The target is a bacterial N-acetyltransferase domain-containing protein.

Target sequence: MALRFEEKAPSPQEFCDLRVKAGLSAKSLEAATIALPNSLYGVSVREGSALIAMGRVVGDGACNFEVVDIAVDPAYQGQGLGRAVMAYIDDYLGSVALPGSYVSMIADQPAFYEKLGYRLVAPASQGMTKAFTPRS

Starting binder, a nanobody numbered sequentially along its chain: QVQLQESGGGLVQAGGSLRLSCAASGTTISRYAMGWYRQAPGKQREWVAGIFRSGFTLYADFVKGRFTISRDNAKNTVFLQMNSLKPEDTAVYYCNRLAVDEYGNYWPWGKGTQVTVSS

Computed backbone of the complex, before any changes:
């Protein structure tokens, strides 16, 4: 009911919790504690004190930006919160992008982002991944 | 300093309609997502609707379908069209920026406009 929008990244613990709740791969609390202060931009949506949606932008601030950690609590899906998060992110990117800036993401649901003006770049370019074993 | 002036409230019978206006000064609202809020006696102020710079709109579950938020950036004004009003919509209505700033603050609140819906 009482939704509140904040243009900042959430705390590490609530970030981790929302990722798992939304069906994304887990991040360790240690990784989140390092990562969140290094965000170029963050947005959080709350109902009361509870984090129910979020998004982040990472990158070098000029040449390369990546949209990451877009998540909406499943109980609140279908209410436009993902689009609201992306509206803030697009406003930020529009305010900071320079000639030659490249903005990308790895999308679980490409159709959602295509409606917002993002385009699939495969097969000309494709996402690649590799797992690295944590050191002990 | 930002000043917000709400108007358009009044007494209306259930099922009726009202159109609220919010004139802003001291800021250019086209730079912000804007929101409407309401506060009933003895309750906390609650979010009602938001409009983003792109024109995308979002509504609290309790008002979705009955209310429409809009803006006129040239007049520095945001609106709330309220249809099918119910007695539980009785409240003072306020506008503000949709997101708080980095310190957790909204702009100074206006006096609001009273909406009273009789059964």
């Amino acid at each position: 009911m009482a939704l509140r929008f904040e243009e900042k990244a959430p705390s590490p613990q609530e970030f981790c919790d929302l990722r798992v709740k939304a069906g994304l791969s887990a991040k360790s609390l240690e990784a989140a504690t390092i990562a969140l202060p290094n965000s170029l931009y963050g947005v959080s949506v709350r109902e009361g004190s509870a984090l129910i949606a979020m998004g982040r932008v990472v990158g070098d601030g000029a040449c390369n930006f990546e949209v990451v950690d877009i998540a909406v609590d499943p109980a609140y899906q279908g209410q436009g919160l993902g689009r609201a998060v992306m509206a803030y992110i697009d406003d930020y990117l529009g305010s900071v992008a320079l000639p030659g800036s490249y903005v990308s993401m790895i999308a679980d649901q490409p159709a959602f982002y295509e409606k917002l003006g993002y385009r699939l770049v495969a097969p000309a370019s494709q996402g690649m991944t590799k797992a690295f074993t944590p050191r002990s | 300093q930002v000043q917000l002036q709400e108007s358009g409230g009044g007494l209306v019978q259930a099922g009726g309609s009202l159109r609220l206006s919010c004139a802003a000064s001291g800021t250019t609202i086209s730079r912000y997502a804007m929101g409407w809020y309401r506060q009933a006696p003895g309750k906390q102020r609650e979010w009602v609707a938001g409009i983003f710079r792109s024109g995308f709109t979002l509504y609290a579950d309790f008002v979705k379908g009955r209310f429409t938020i809009s803006r006129d950036n040239a007049k520095n004004t945001v609106f709330l069209q309220m249809n099918s009003l119910k007695p539980e919509d009785t409240a003072v209505y306020y506008c503000n920026r949709l997101a708080v700033d980095e310190y957790g603050n909204y702009w100074p609140w206006g006096k609001g406009t009273q909406v009273t819906v009789s059964s």

All the structures and binding effects described here are computed, not measured.

Does glutamate in place of the binder's Phe56 weaken binding? Yes, the prediction is much weaker. In the starting design, our first reference, this CDR2 ring rests against the target's Gly80, Arg83 and Ala84. With glutamate, the binder cannot be placed reliably. A nearby arginine might seem to invite an acid, but the patch probably needs broad nonpolar cover.

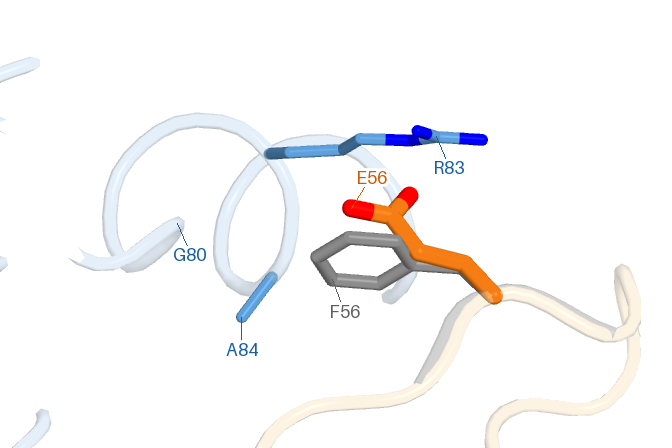
Glutamate in place of Phe56, laid onto the reference pose by the target's Gly80, Arg83 and Ala84, with the old side chain gray, the new one orange and target residues blue. Each close-up shows one of several predicted models, with close polar atoms joined by dashes; the text counts only contacts that most of the models share.

Is binding preserved, improved or reduced with phenylalanine in place of Leu98? Sharply reduced, by prediction. This CDR3 leucine touches the target's Phe5, while the variant has no dependable binding arrangement. A rigid ring may be too bulky here.

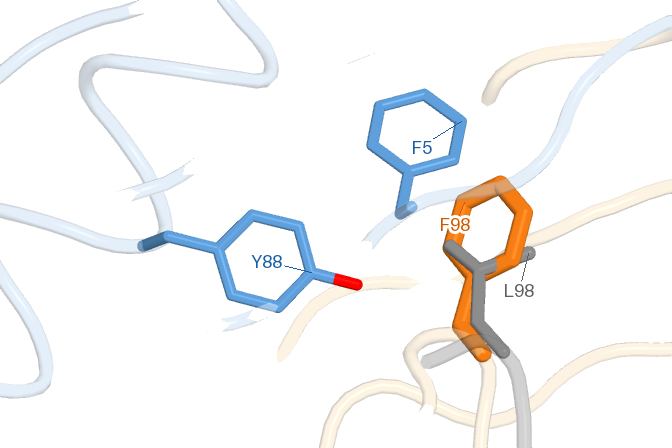
Phenylalanine in place of Leu98, with the target's Phe5 and Tyr88.

What happens when the binder carries isoleucine in place of Phe52? Predicted binding deteriorates badly. The CDR2 ring lies against Ala84, Ala87 and Tyr88 on a target helix, and without it the complex becomes uncertain. Small alanines leave a shallow surface that a flat ring probably covers better than a branched chain.

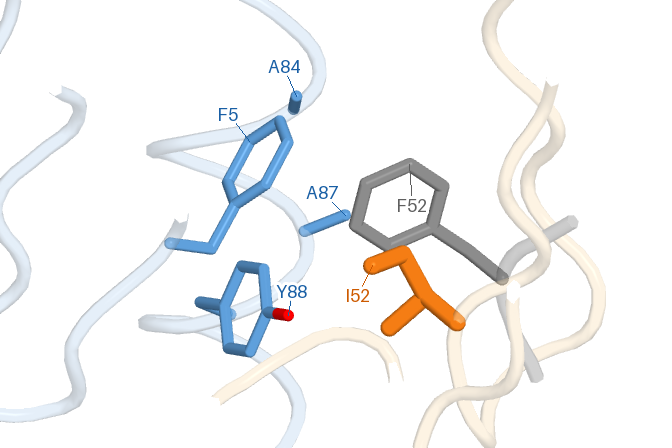
Isoleucine in place of Phe52, with the target's Phe5, Ala84, Ala87 and Tyr88.

Does arginine in place of Glu102 weaken binding? No, it is predicted to strengthen it. Neither side chain at this CDR3 position keeps in contact with the target, but the binder's Arg97 gains a salt bridge to the target's Glu7. Reversing the charge may make the loop more welcome beside that acidic stretch. This variant becomes the reference.

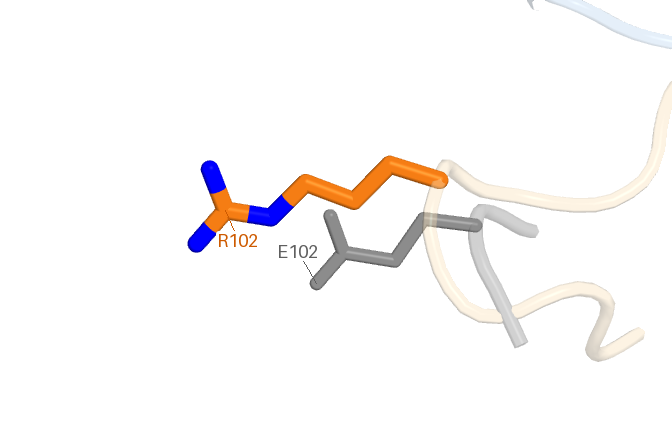
Arginine in place of Glu102, with no target residue close enough to draw.

Is binding preserved, improved or reduced with aspartate in place of Thr28? Improved, in the model. This CDR1 position makes no lasting target contact before or after. Elsewhere, the binder's Arg53 gains a salt bridge to the target's Asp91, and the binder's Asp61 a hydrogen bond to the backbone of the target's Met1. The contacts do not reveal how the replacement brings this about. Asp28 joins Arg102 in the reference.

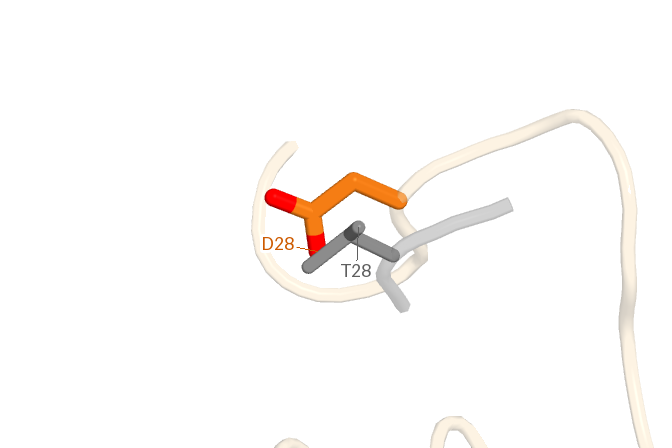
Aspartate in place of Thr28, with no target residue near enough to show.

What happens with phenylalanine in place of Leu58? Predicted binding falls steeply. The CDR2 leucine meets the target's Phe5 and Gly80, and the ring extends that reach to Gln79, Leu81 and Ala84. The binder's Leu98 also picks up the target's Tyr88.

However, the binder's Arg53 loses its salt bridge, its Phe56 leaves the target's Gly80, and its Trp47 leaves the target's Ala2. The larger side chain seems to gain its contacts by unseating its neighbors.

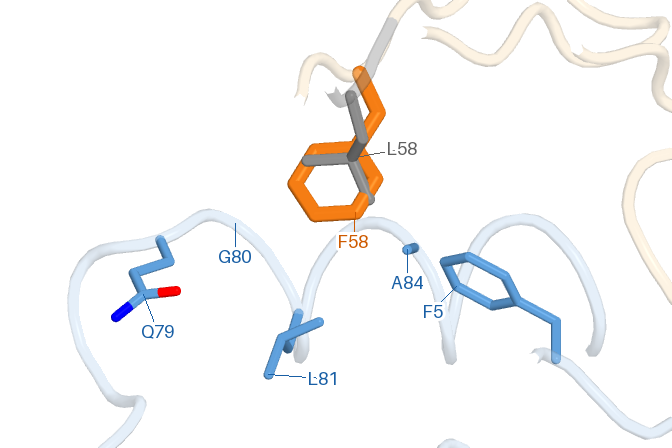
Phenylalanine in place of Leu58, with the target's Phe5, Gln79, Gly80, Leu81 and Ala84.

Does isoleucine in place of Phe52 weaken binding now that Asp28 and Arg102 are present? Yes, the predicted loss is again large. The ring's fit against the target's Ala84, Ala87 and Tyr88 gives way to an unresolved complex. The gains made elsewhere apparently cannot compensate.

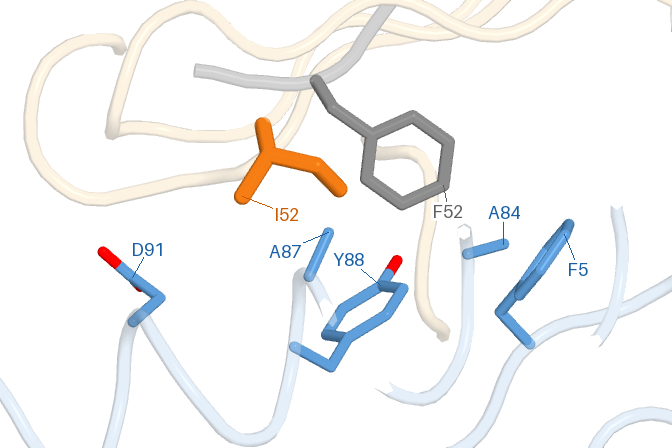
Isoleucine in place of Phe52, with the target's Phe5, Ala84, Ala87, Tyr88 and Asp91.

Is binding preserved, improved or reduced with methionine in place of Leu98? It is predicted to be roughly preserved. Methionine touches the target's Phe5 just as leucine does, and its flexible chain presumably fits where phenylalanine's ring does not. With no clear gain, the reference keeps leucine.

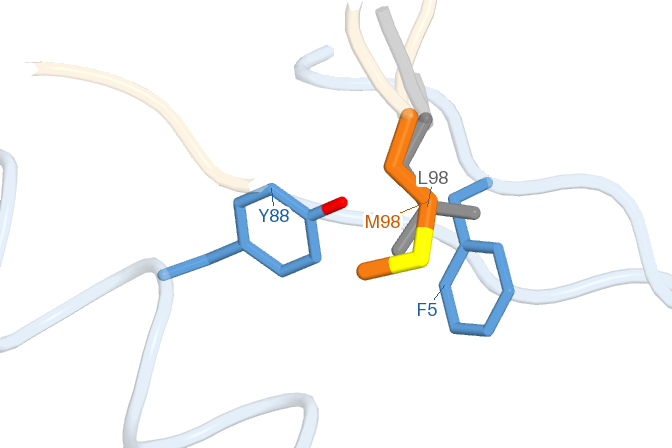
Methionine in place of Leu98, with the target's Phe5 and Tyr88.

What happens with lysine in place of Asp101? Computed binding is far poorer. This CDR3 aspartate only grazes the target's Glu7, yet the lysine variant has no trustworthy placement. So faint a contact does not explain the loss, though aspartate may help shape the loop. The benefit of a positive charge at position 102 does not extend to its neighbor.

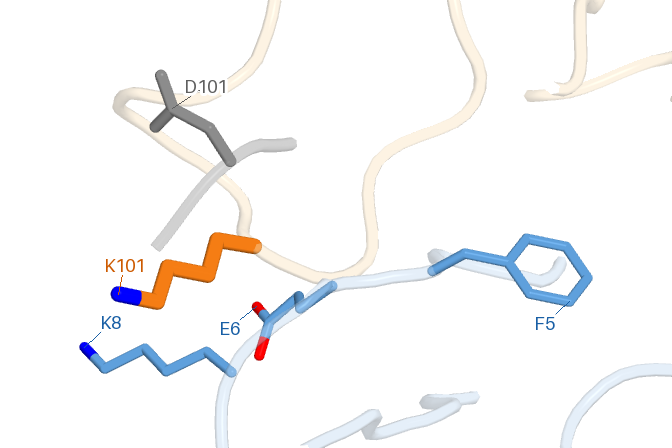
Lysine in place of Asp101, laid onto the reference pose by the target's Phe5, Glu6 and Lys8.

Does tyrosine in place of Arg97 weaken binding? Yes, the model says it does. The arginine's salt bridge to the target's Glu7 disappears, and tyrosine finds no stable contact of its own. The binder's Asp61 also loses its bond to the target's Met1, although the binder's Leu98 gains contact with the target's Tyr88. The missing charge pair is the likeliest cause, and the reference keeps arginine.

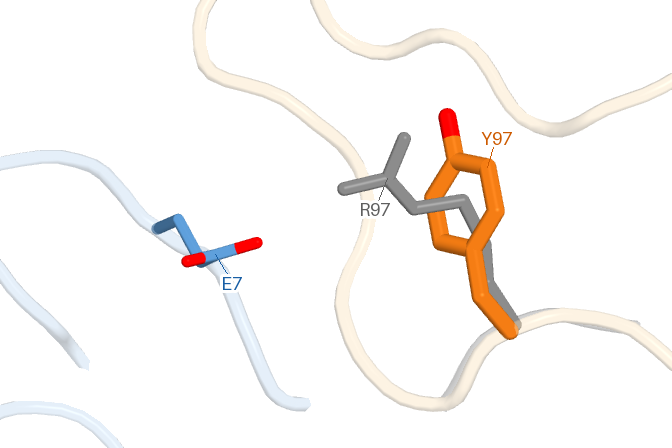
Tyrosine in place of Arg97, with the target's Glu7.

Is binding preserved, improved or reduced with histidine in place of Phe52? Greatly reduced, according to the prediction. No convincing complex replaces the contacts with the target's Ala84, Ala87 and Tyr88. Histidine is flat and aromatic, but probably too small and polar for this patch.

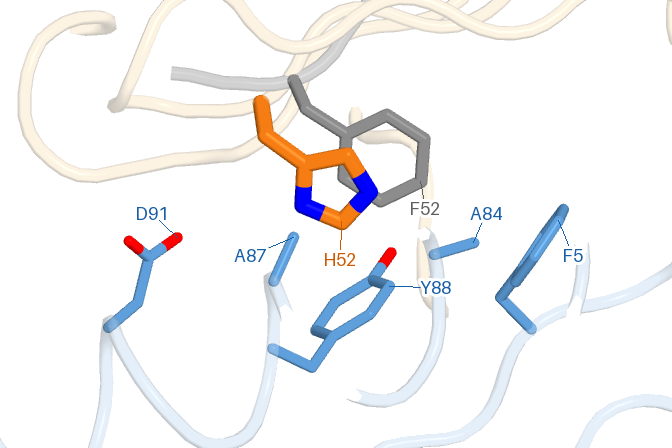
Histidine in place of Phe52, with the target's Phe5, Ala84, Ala87, Tyr88 and Asp91.

What happens with leucine in place of Phe52? Expected binding drops a long way. Leucine retains the nonpolar character that suits the target's alanines and Tyr88, yet the binder's position is left in doubt. Together with isoleucine, this suggests that shape matters as well as hydrophobicity.

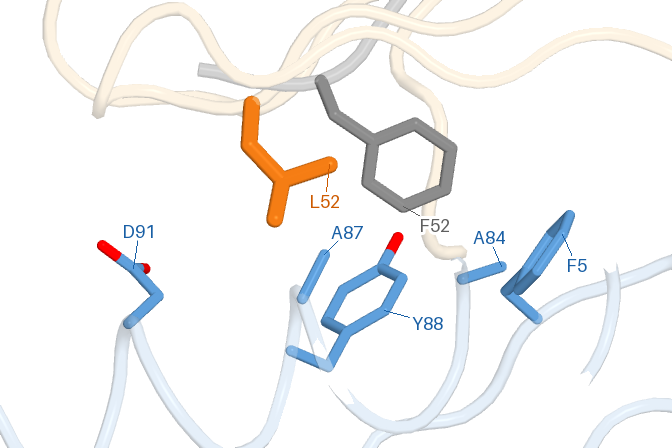
Leucine in place of Phe52, with the target's Phe5, Ala84, Ala87, Tyr88 and Asp91.

Does aspartate in place of Tyr103 weaken binding? Yes, it is predicted to. Neither residue holds on to the target from this CDR3 position. Even so, the binder's Val100 loses a backbone hydrogen bond to the target's Glu7, and the binder's Asp61 loses its bond to the target's Met1. Removing the ring may unsettle the loop, or the added acid may be unwelcome near the target's glutamates. Tyrosine stays.

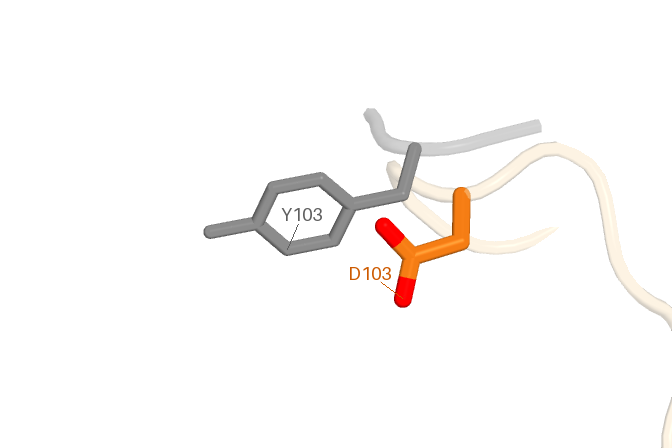
Aspartate in place of Tyr103, with no target residue close enough to draw.

Is binding preserved, improved or reduced with tyrosine in place of Phe52? Heavily reduced, in the prediction. Tyrosine adds only a hydroxyl to the ring that covers the target's Ala84, Ala87 and Tyr88, but that is enough to leave the complex ill defined. The site may have neither room nor a hydrogen-bonding partner for it.

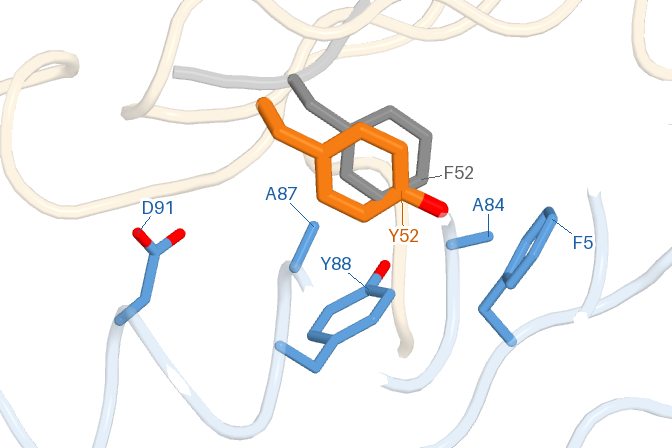
Tyrosine in place of Phe52, with the target's Phe5, Ala84, Ala87, Tyr88 and Asp91.

What happens with asparagine in place of Leu98? Predicted binding improves greatly. Leucine's nonpolar contact with the target's Phe5 is exchanged for a hydrogen bond to the target's Tyr88, while the binder's Trp47 slips away from the target's Ala2. A compact amide seems to satisfy the tyrosine in a way that leucine, methionine and phenylalanine cannot. Asn98 is carried into the reference.

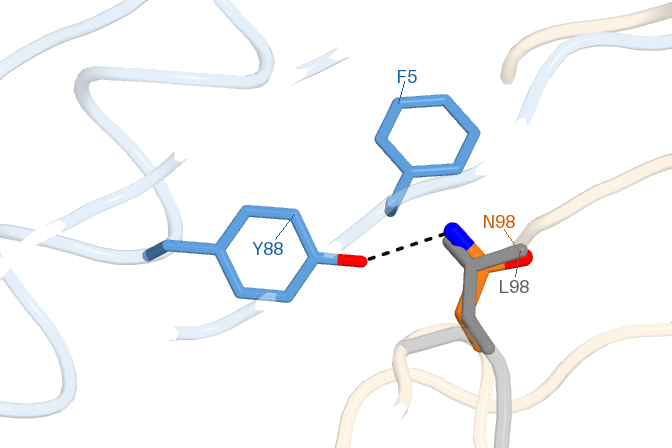
Asparagine in place of Leu98, with the target's Phe5 and Tyr88.

Does tryptophan in place of Phe56 weaken binding? No, predicted binding looks about the same. Tryptophan covers the same target residues, Gly80, Arg83 and Ala84, although the binder's Leu58 loses touch with Gly80. Set beside the glutamate variant, this suggests that the site wants a ring but is flexible about its size. The reference keeps phenylalanine.

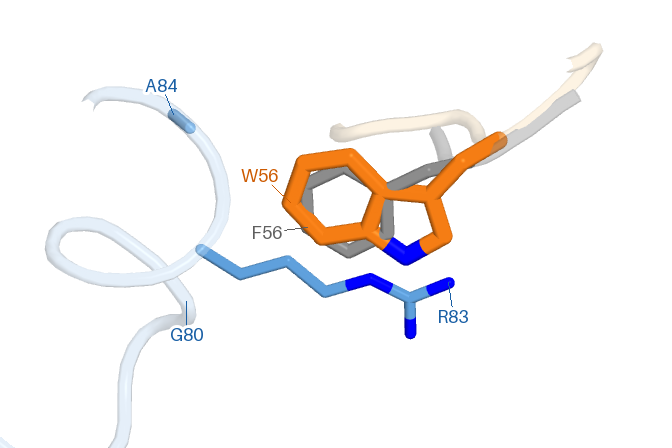
Tryptophan in place of Phe56, with the target's Gly80, Arg83 and Ala84.

The best design overall carries Asp28, Asn98 and Arg102. It has a confidently modelled interface and is predicted to bind far better than the starting nanobody.

Final sequence: QVQLQESGGGLVQAGGSLRLSCAASGTDISRYAMGWYRQAPGKQREWVAGIFRSGFTLYADFVKGRFTISRDNAKNTVFLQMNSLKPEDTAVYYCNRNAVDRYGNYWPWGKGTQVTVSS

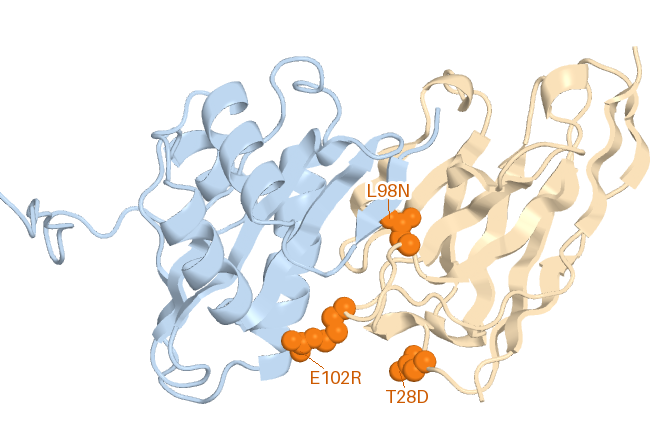
The whole final complex, with the target pale blue, the binder pale orange and the side chains that differ from the start as orange spheres.

For this target, the predictions favor a binder that covers the helix face around Ala84 and Tyr88 and pairs with the strand around Phe5. Over the helix, they favor phenylalanine specifically at binder position 52, and phenylalanine or tryptophan at 56. The binder's Trp47, Leu58 and Ala99 surround the target's Phe5, while the binder's Val100 makes backbone hydrogen bonds to the target's Phe5 and Glu7. Of these supporting positions only 58 is varied, and it prefers leucine to a ring.

The favored polar contacts run from the binder's Asn98, Arg97 and Arg53 to the target's Tyr88, Glu7 and Asp91, respectively. Asp28 and Arg102 appear to help the binder indirectly. The predictions argue against isoleucine, leucine, histidine or tyrosine at 52, glutamate at 56, phenylalanine at 58 or 98, and tyrosine at 97. They also favor keeping the binder's Asp101 and Tyr103, despite how little either touches the target.